Mutating a Nanobody Against a DUF1659 Protein

The target was a DUF1659 domain-containing protein from Clostridiaceae, or possibly one domain of it: MAITSNKISSMLQLKVKTGTDHEGNDITALQSYRKVKIDAAEQDVYDVAQVLGSYQTTPLVGVLKTDSFELINEA

The starting nanobody, numbered sequentially along its chain, was: QVQLVESGGGLVQAGGSLRLSCAASGITSRISFTGWYRQAPGKERELVAGILSRNGFPYYADSVKGRFTISRDNAKNTVYLQMNSLKPEDTAVYYCAAHVSYSSGNRYWGQGTQVTVSS

Here is the predicted structure of the unmutated complex.
Amino acid sequence: MAITSNKISSMLQLKVKTGTDHEGNDITALQSYRKVKIDAAEQDVYDVAQVLGSYQTTPLVGVLKTDSFELINEA
Amino acid sequence: QVQLVESGGGLVQAGGSLRLSCAASGITSRISFTGWYRQAPGKERELVAGILSRNGFPYYADSVKGRFTISRDNAKNTVYLQMNSLKPEDTAVYYCAAHVSYSSGNRYWGQGTQVTVSS
């Protein structure tokens, strides 16, 4: 009766500023980059995200790493 | 302050291979990331592959993962892009860029090398 989890994928998402609303709040969107190495260090992922954001006209305002897990009952 | 010289481009049949080289000179100790970008006619320049100077961590765009391999020879200050299983859609001018920081504004570009993949 033991549930284990296996990480099956990692995705890098860049949060970018796409505009400003009438009240001065940022309007943001996510850009997804699939199939990041499952065991990649978060500093390496962040450094790559900074590079990816640096050549775009939409400023980078956040970096997300989204992991997916398969849950398995190994009772 | 950083100069980049690209080489290795050319014409190749689909399924073939090419190896691009990016030799860096000048103040190369400040390079944090070296990337290969490509630009096809009418398209935006896109990052294809890159490598962190700190530890050699590679990045690949989804469209080339499994076919292209980036590597670095620190003694020669040279970054290589091995391109295997080339497709006509890989046709572009390939540019090497050296990033002094991870953010925008401090990049040095090579002049580009043409890669043409015929069907």
């Amino acid at each position: 009766m033991a549930i284990t989890s296996n990480k099956i994928s990692s995705m890098l998402q860049l949060k970018v500023k796409t505009g400003t609303d009438h009240e001065g709040n940022d309007i943001t969107a996510l850009q997804s980059y699939r199939k990041v190495k499952i065991d990649a260090a978060e500093q390496d992922v962040y450094d790559v995200a900074q590079v990816l954001g640096s050549y775009q006209t939409t400023p980078l305002v956040g970096v997300l790493k989204t992991d997916s897990f398969e849950l398995i009952n190994e009772a | 302050q950083v100069q980049l010289v690209e080489s290795g481009g050319g014409l190749v049949q689909a399924g073939g291979s090419l190896r691009l080289s990016c030799a860096a000179s000048g103040i190369t100790s400040r390079i944090s990331f070296t990337g290969w970008y490509r630009q096809a006619p009418g398209k935006e320049r896109e990052l294809v592959a890159g490598i962190l100077s700190r530890n050699g961590f590679p990045y690949y765009a989804d469209s080339v993962k499994g076919r292209f391999t980036i590597s670095r020879d620190n003694a020669k200050n040279t970054v290589y892009l091995q391109m295997n299983s080339l497709k006509p859609e890989d046709t572009a001018v390939y540019y090497c860029a050296a990033h002094v920081s991870y953010s925008s504004g401090n990049r040095y570009w090579g002049q580009g090398t043409q890669v043409t993949v015929s069907s």

All structures and effects described here were predicted, and none rests on a binding measurement.

The first step applied R54Y to CDR2 of the starting nanobody, which served as the template, meaning the best design so far. This template could not be placed reliably on the target, so R54 had no assignable partners. The variant was predicted to bind more loosely than the template. Its placement was also uncertain, and contacts could not show whether losing the charge or adding the ring was responsible.

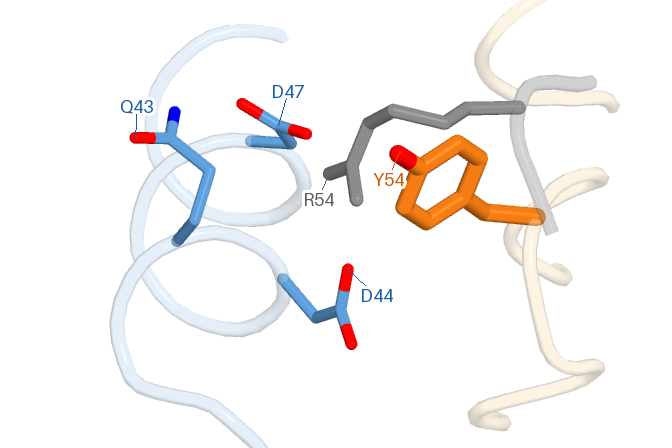
R54Y near target Q43, D44 and D47, with the old side chain in gray, the new one in orange and target residues in blue. Dashes in these pictures mark polar contacts in a single prediction; some don't hold up in repeat predictions, and the text doesn't count them.

The second step, S103A, removed a hydroxyl group from a CDR3 residue whose contacts were likewise unknown. Predicted affinity held about steady, and the template was kept. No dependable pose emerged, but the result suggested that the hydroxyl contributed little.

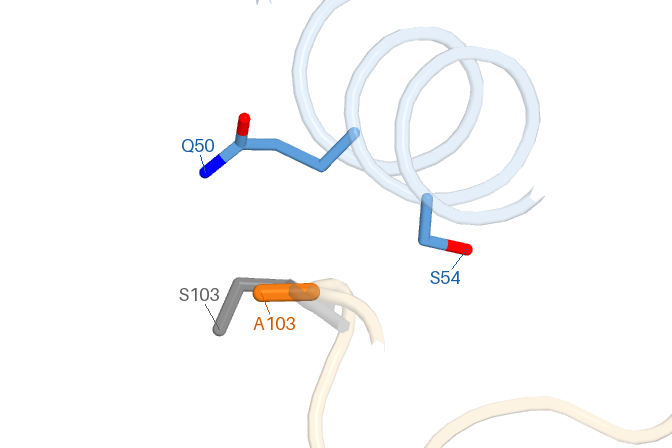
S103A with target Q50 and S54.

The third step combined R54Y with H99L, which replaced a polar ring in CDR3 with an aliphatic side chain. The pair made the binder less sticky toward the target in the prediction, and its position remained unresolved. Since R54Y had been unfavorable alone, the loss could not be assigned to H99L.

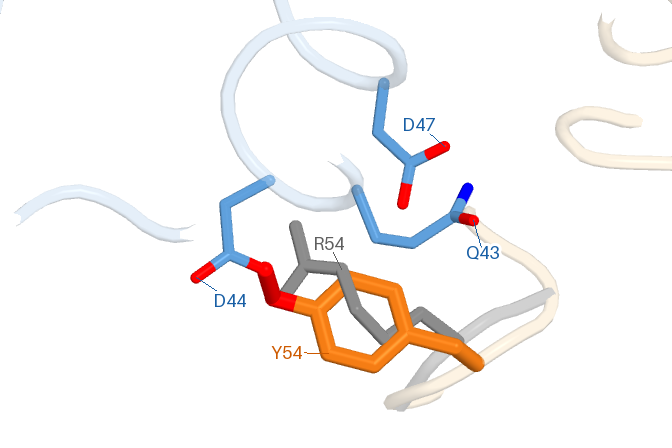
R54Y near target Q43, D44 and D47, with the old binder overlaid on the new pose.

The fourth step paired R54Y with S103G, removing the serine side chain altogether. This binder was expected to be looser than the template and again had no trustworthy pose. Whatever flexibility glycine gave CDR3, it did not offset the mutation at position 54.

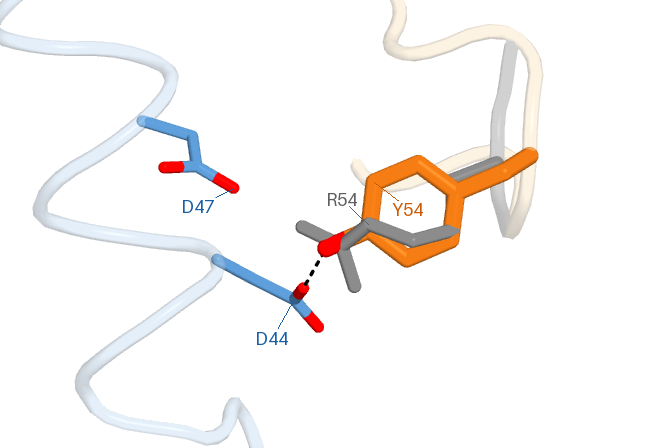
R54Y near target D44 and D47, with the old binder overlaid on the new pose.

In the fifth step, F57N exchanged an aromatic CDR2 residue, with no established partners, for a small polar amide. Computed affinity declined. The variant offered no reliable contacts to inspect, although a need for a large nonpolar surface at this position was one possible reading.

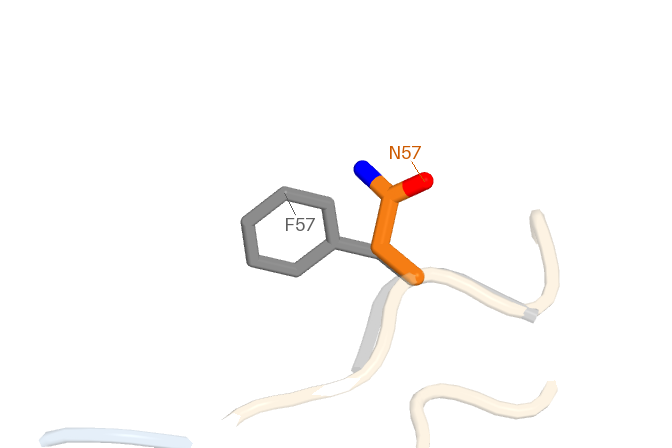
F57N, with the old binder overlaid on the new pose and no target residue near enough to draw.

The sixth step changed two CDR2 residues, making one aromatic with N55F and the other positively charged with Y59K. Together they left the modelled binder less sticky toward the target. Neither the old nor the new residues could be placed with confidence, and the two effects could not be separated.

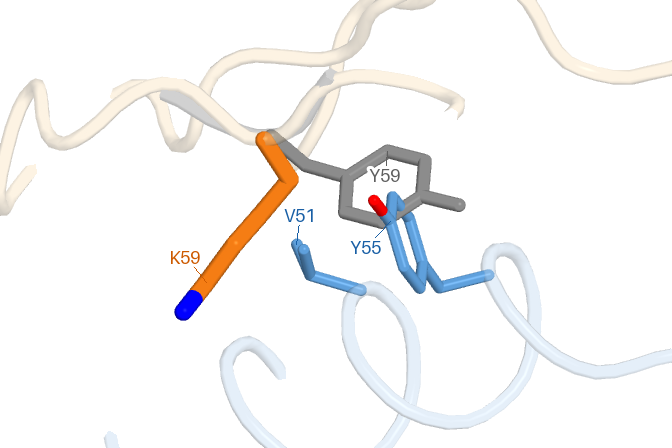
Y59K near target V51 and Y55, with the old binder overlaid on the new pose.

The seventh step removed an aromatic ring from CDR1 with F33L and added one to CDR2 with L52Y. The prediction was for looser binding than the template. Moving bulk between the loops did not settle the pose, so no particular contact could be blamed.

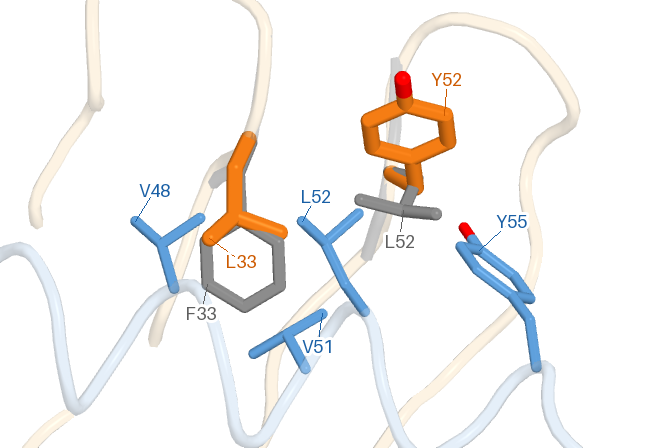
L52Y and F33L near target V48, V51, L52 and Y55, with the old binder overlaid on the new pose.

The eighth step changed the same CDR1 phenylalanine alone, through F33P. For this variant, predicted affinity fell. Proline restricts the backbone and lacks an amide hydrogen, so it may have disturbed the loop, but there was no dependable complex against which to check that idea.

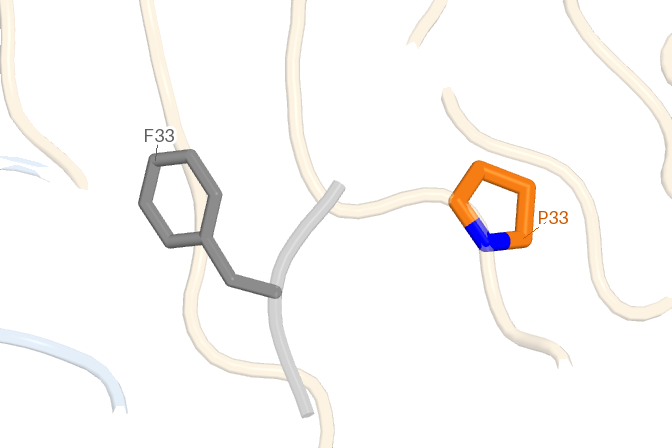
F33P, with the old binder overlaid on the new pose and no target residue near enough to draw.

The ninth step, R54M, kept a long, flexible side chain in CDR2 while removing its charge. It rendered the binder less sticky in the calculation, with the pose still undetermined. Because tyrosine and methionine had both fared worse than arginine, the charged, hydrogen-bonding tip of R54 seemed the likely asset.

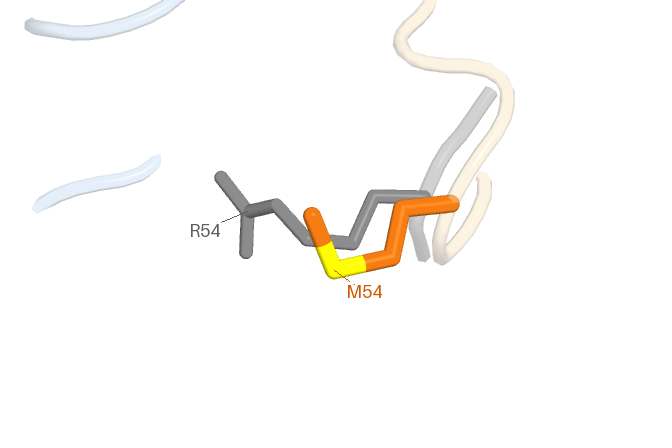
R54M, with the old binder overlaid on the new pose and no target residue near enough to draw.

The tenth step, F57Y, added a hydroxyl to the CDR2 phenylalanine. The binder was predicted to be on par with the template, which stayed in place. Contacts remained uncertain, but tolerance of tyrosine and not of asparagine suggested that the ring was the useful feature.

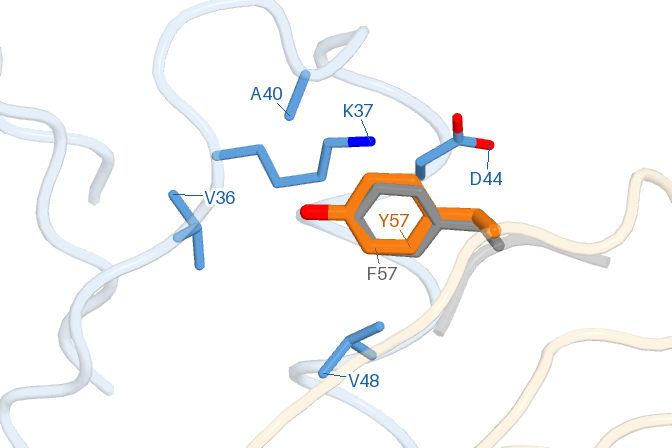
F57Y with target V36, K37, A40, D44 and V48.

In the eleventh step, N55K replaced a short neutral amide in CDR2 with a long, positively charged side chain. Modelled affinity declined. No reliable pose explained the loss, though it indicated that positive charge was not welcome everywhere in this loop.

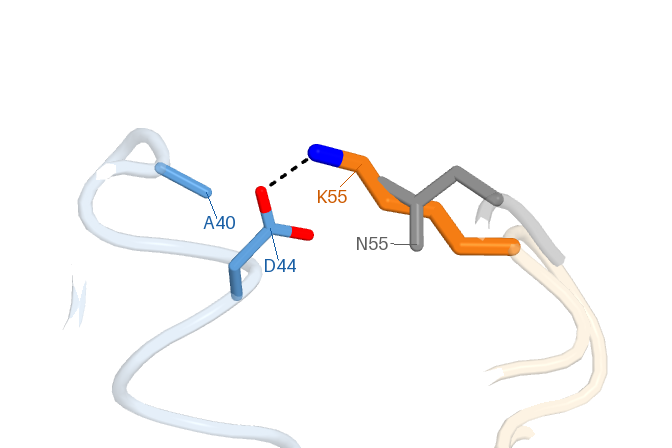
N55K with target A40 and D44.

The twelfth step altered two tyrosines, shortening one in CDR2 with Y59S and removing the hydroxyl from one in CDR3 with Y102F. The combination was predicted to make the binder less sticky. Its contacts were unresolved. Both variants lacking Y59 had now fared worse, but each carried a second mutation that might have been responsible.

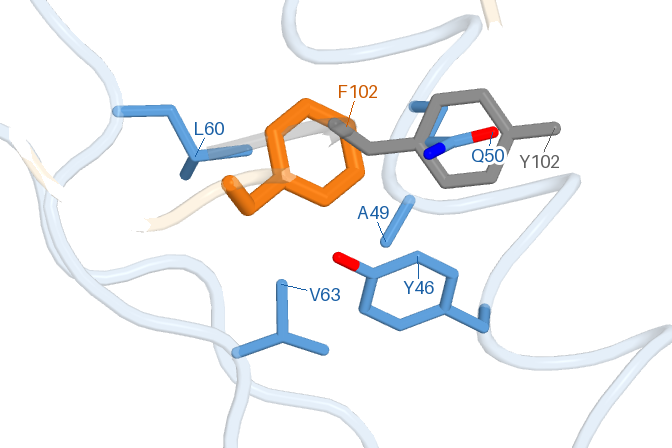
Y102F near target Y46, A49, Q50, L60 and V63, with the old binder overlaid on the new pose.

The thirteenth step joined F33Y in CDR1 to H99F in CDR3, slightly enlarging both ring-bearing residues. The resulting binder was expected to be looser than the template. Crowding was conceivable, but the pose was too uncertain to show it or to implicate either mutation.

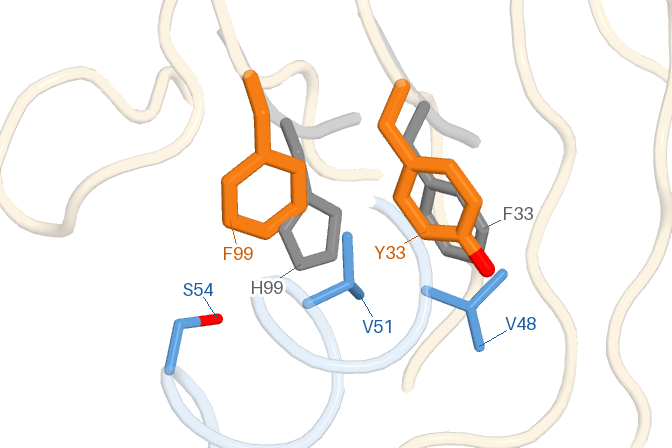
H99F and F33Y with target V48, V51 and S54.

The fourteenth step, S32V, replaced a CDR1 serine of unknown contacts with a branched, nonpolar residue. Predicted affinity improved, and this variant became the template. The complex could now be modelled with enough confidence to read its contacts, yet V32 itself made no consistent contact with the target. The benefit was therefore probably indirect, perhaps because valine restricted the shapes that CDR1 could adopt.

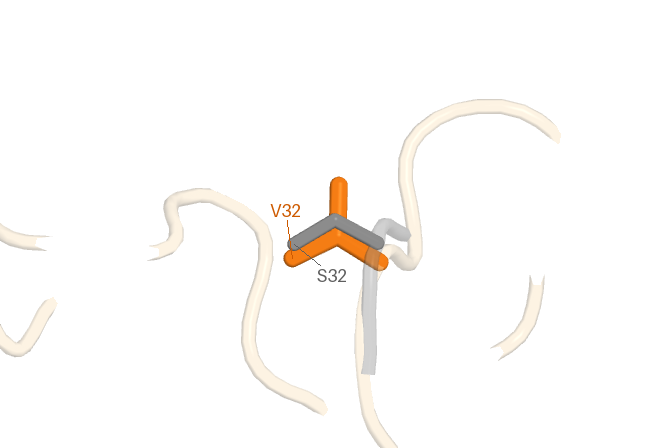
S32V, with no target residue near enough to draw.

The fifteenth step introduced L52D and S103N into the new template. Binder L52, in CDR2, had rested against D44, D47 and V48 on a target helix, while S103 only grazed target Q50 and S54. The pair made the binder far less sticky in the prediction, and the reliable pose was lost. Aspartate would have removed nonpolar contact with V48 and put a negative charge beside two others. That made L52D the likelier cause, although it was not tested alone.

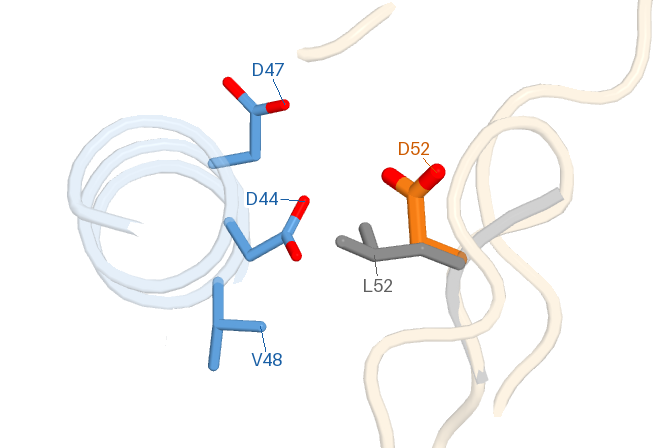
L52D near target D44, D47 and V48, with the variant overlaid on the earlier design's pose.

The sixteenth step applied S103G alone, at the CDR3 residue that brushed target Q50 and S54. Binding was predicted to be on par with the template, and the mutation was not retained. Glycine kept the same marginal contacts. Together with the earlier alanine result, this suggested that the serine side chain did little at the edge of the interface.

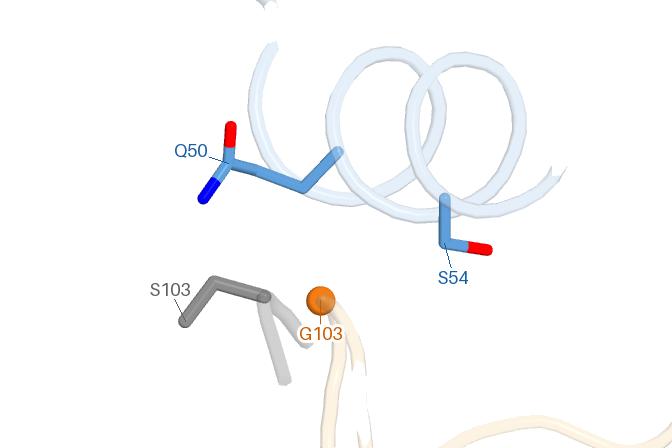
S103G with target Q50 and S54.

The seventeenth step combined N55D and F57I in CDR2. Binder N55 had formed a hydrogen bond with target D44, and F57 had lain against target A40, D44 and V48. Computed affinity declined sharply, and the variant could no longer be placed reliably. Asparagine can donate a hydrogen bond to a carboxylate, whereas aspartate would tend to repel it, and isoleucine lacks the broad face of an aromatic ring. Either change, or both, could have caused the loss.

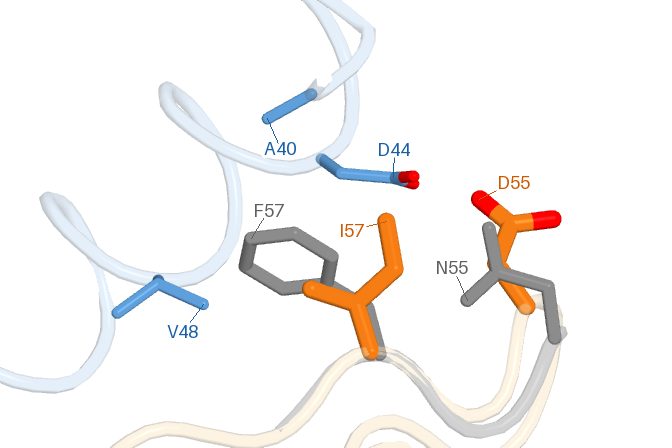
F57I and N55D near target A40, D44 and V48, with the variant overlaid on the earlier design's pose.

The eighteenth step, F33S, shrank a CDR1 residue that had packed against target V51. It made the modelled binder stickier toward the target and was carried forward with S32V. Serine still touched V51, while contacts elsewhere shifted. Binder D62 gained contact with target Y33 as binder Y59 lost it, and binder S104 reached target S54. Binder Y102 exchanged a backbone hydrogen bond with target V51 for packing against that residue. A small side chain may have let the nanobody settle differently on the helix. This was compatible with the earlier losses involving the bulkier leucine and tyrosine and the rigid proline, although those had been tested before S32V, and only proline alone.

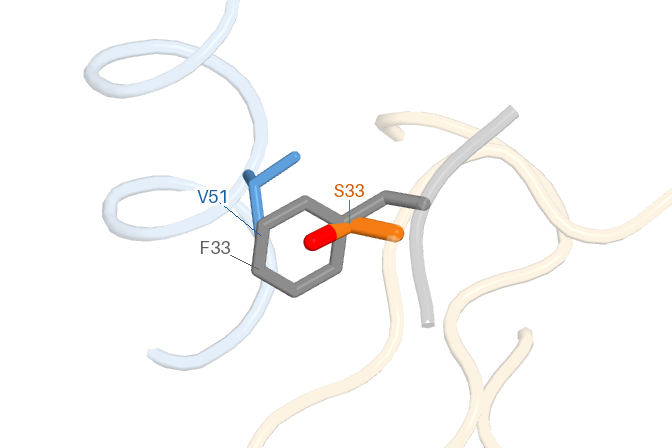
F33S with target V51.

The nineteenth step combined P58Q in CDR2 with H99L in CDR3. Binder P58 had made no consistent target contact, and H99 had touched target V51. The binder was predicted to be far tighter than the template and replaced it. Q58 still had no steady partner, but L99 packed against target V51, S54 and Y55. Binder A97 also gained contact with target Y55, and binder D62 with target K35. Lost were a backbone hydrogen bond from binder R45 to target Y55 and the contact of binder S104 with target S54.

Leucine plausibly suited this largely nonpolar patch better than histidine. However, removing proline could also have relaxed CDR2, so neither mutation could take sole credit. H99L had appeared in an unfavorable variant with R54Y, where the loss of arginine or the different CDR1 may have masked any benefit.

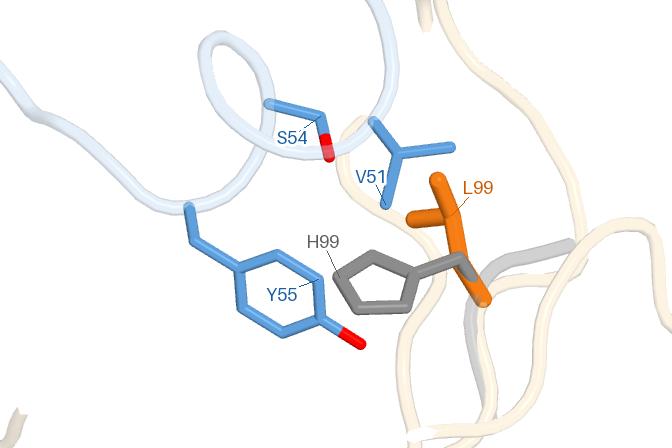
H99L with target V51, S54 and Y55.

The best design overall carried S32V, F33S, P58Q and H99L. It was predicted to bind far better than the starting nanobody, with moderate confidence in its interface, and its sequence was: QVQLVESGGGLVQAGGSLRLSCAASGITSRIVSTGWYRQAPGKERELVAGILSRNGFQYYADSVKGRFTISRDNAKNTVYLQMNSLKPEDTAVYYCAALVSYSSGNRYWGQGTQVTVSS

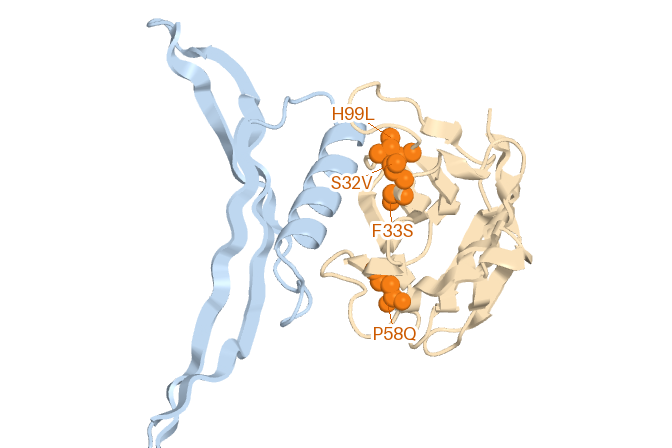
The final complex, with the target in pale blue, the binder in pale orange and side chains that differ from the start as orange spheres.

The predictions favored a binder that matched two kinds of surface along the target helix. At the acidic end, binder R54 formed salt bridges with target D44 and D47, and binder N55 hydrogen-bonded to D44, offering a likely explanation for the earlier losses at both positions. Beside them, the models favored nonpolar L52 and an aromatic residue at binder position 57, both covering target V48 together with binder Y59.

Farther along the helix, the favored design placed a small serine at binder position 33 and leucine at 99 against target V51, with binder Y102 alongside and binder L47 on target L52. Target Y55 was surrounded by binder Y37, A97, L99, R107 and W109. Binder framework residues D62 and K65 added hydrogen bonds to the backbone of the target loop around K35, although these framework contacts were never tested by mutation. Valine was preferred to serine at binder position 32 despite having no steady contact, while position 103 tolerated alanine or glycine.

The predictions argued against removing the charge of R54, putting lysine at binder position 55, losing the ring at 57 or placing proline at 33. Less directly, because the evidence came from paired mutations, they also argued against acidic residues at binder positions 52 and 55, where these would face the target's own aspartates.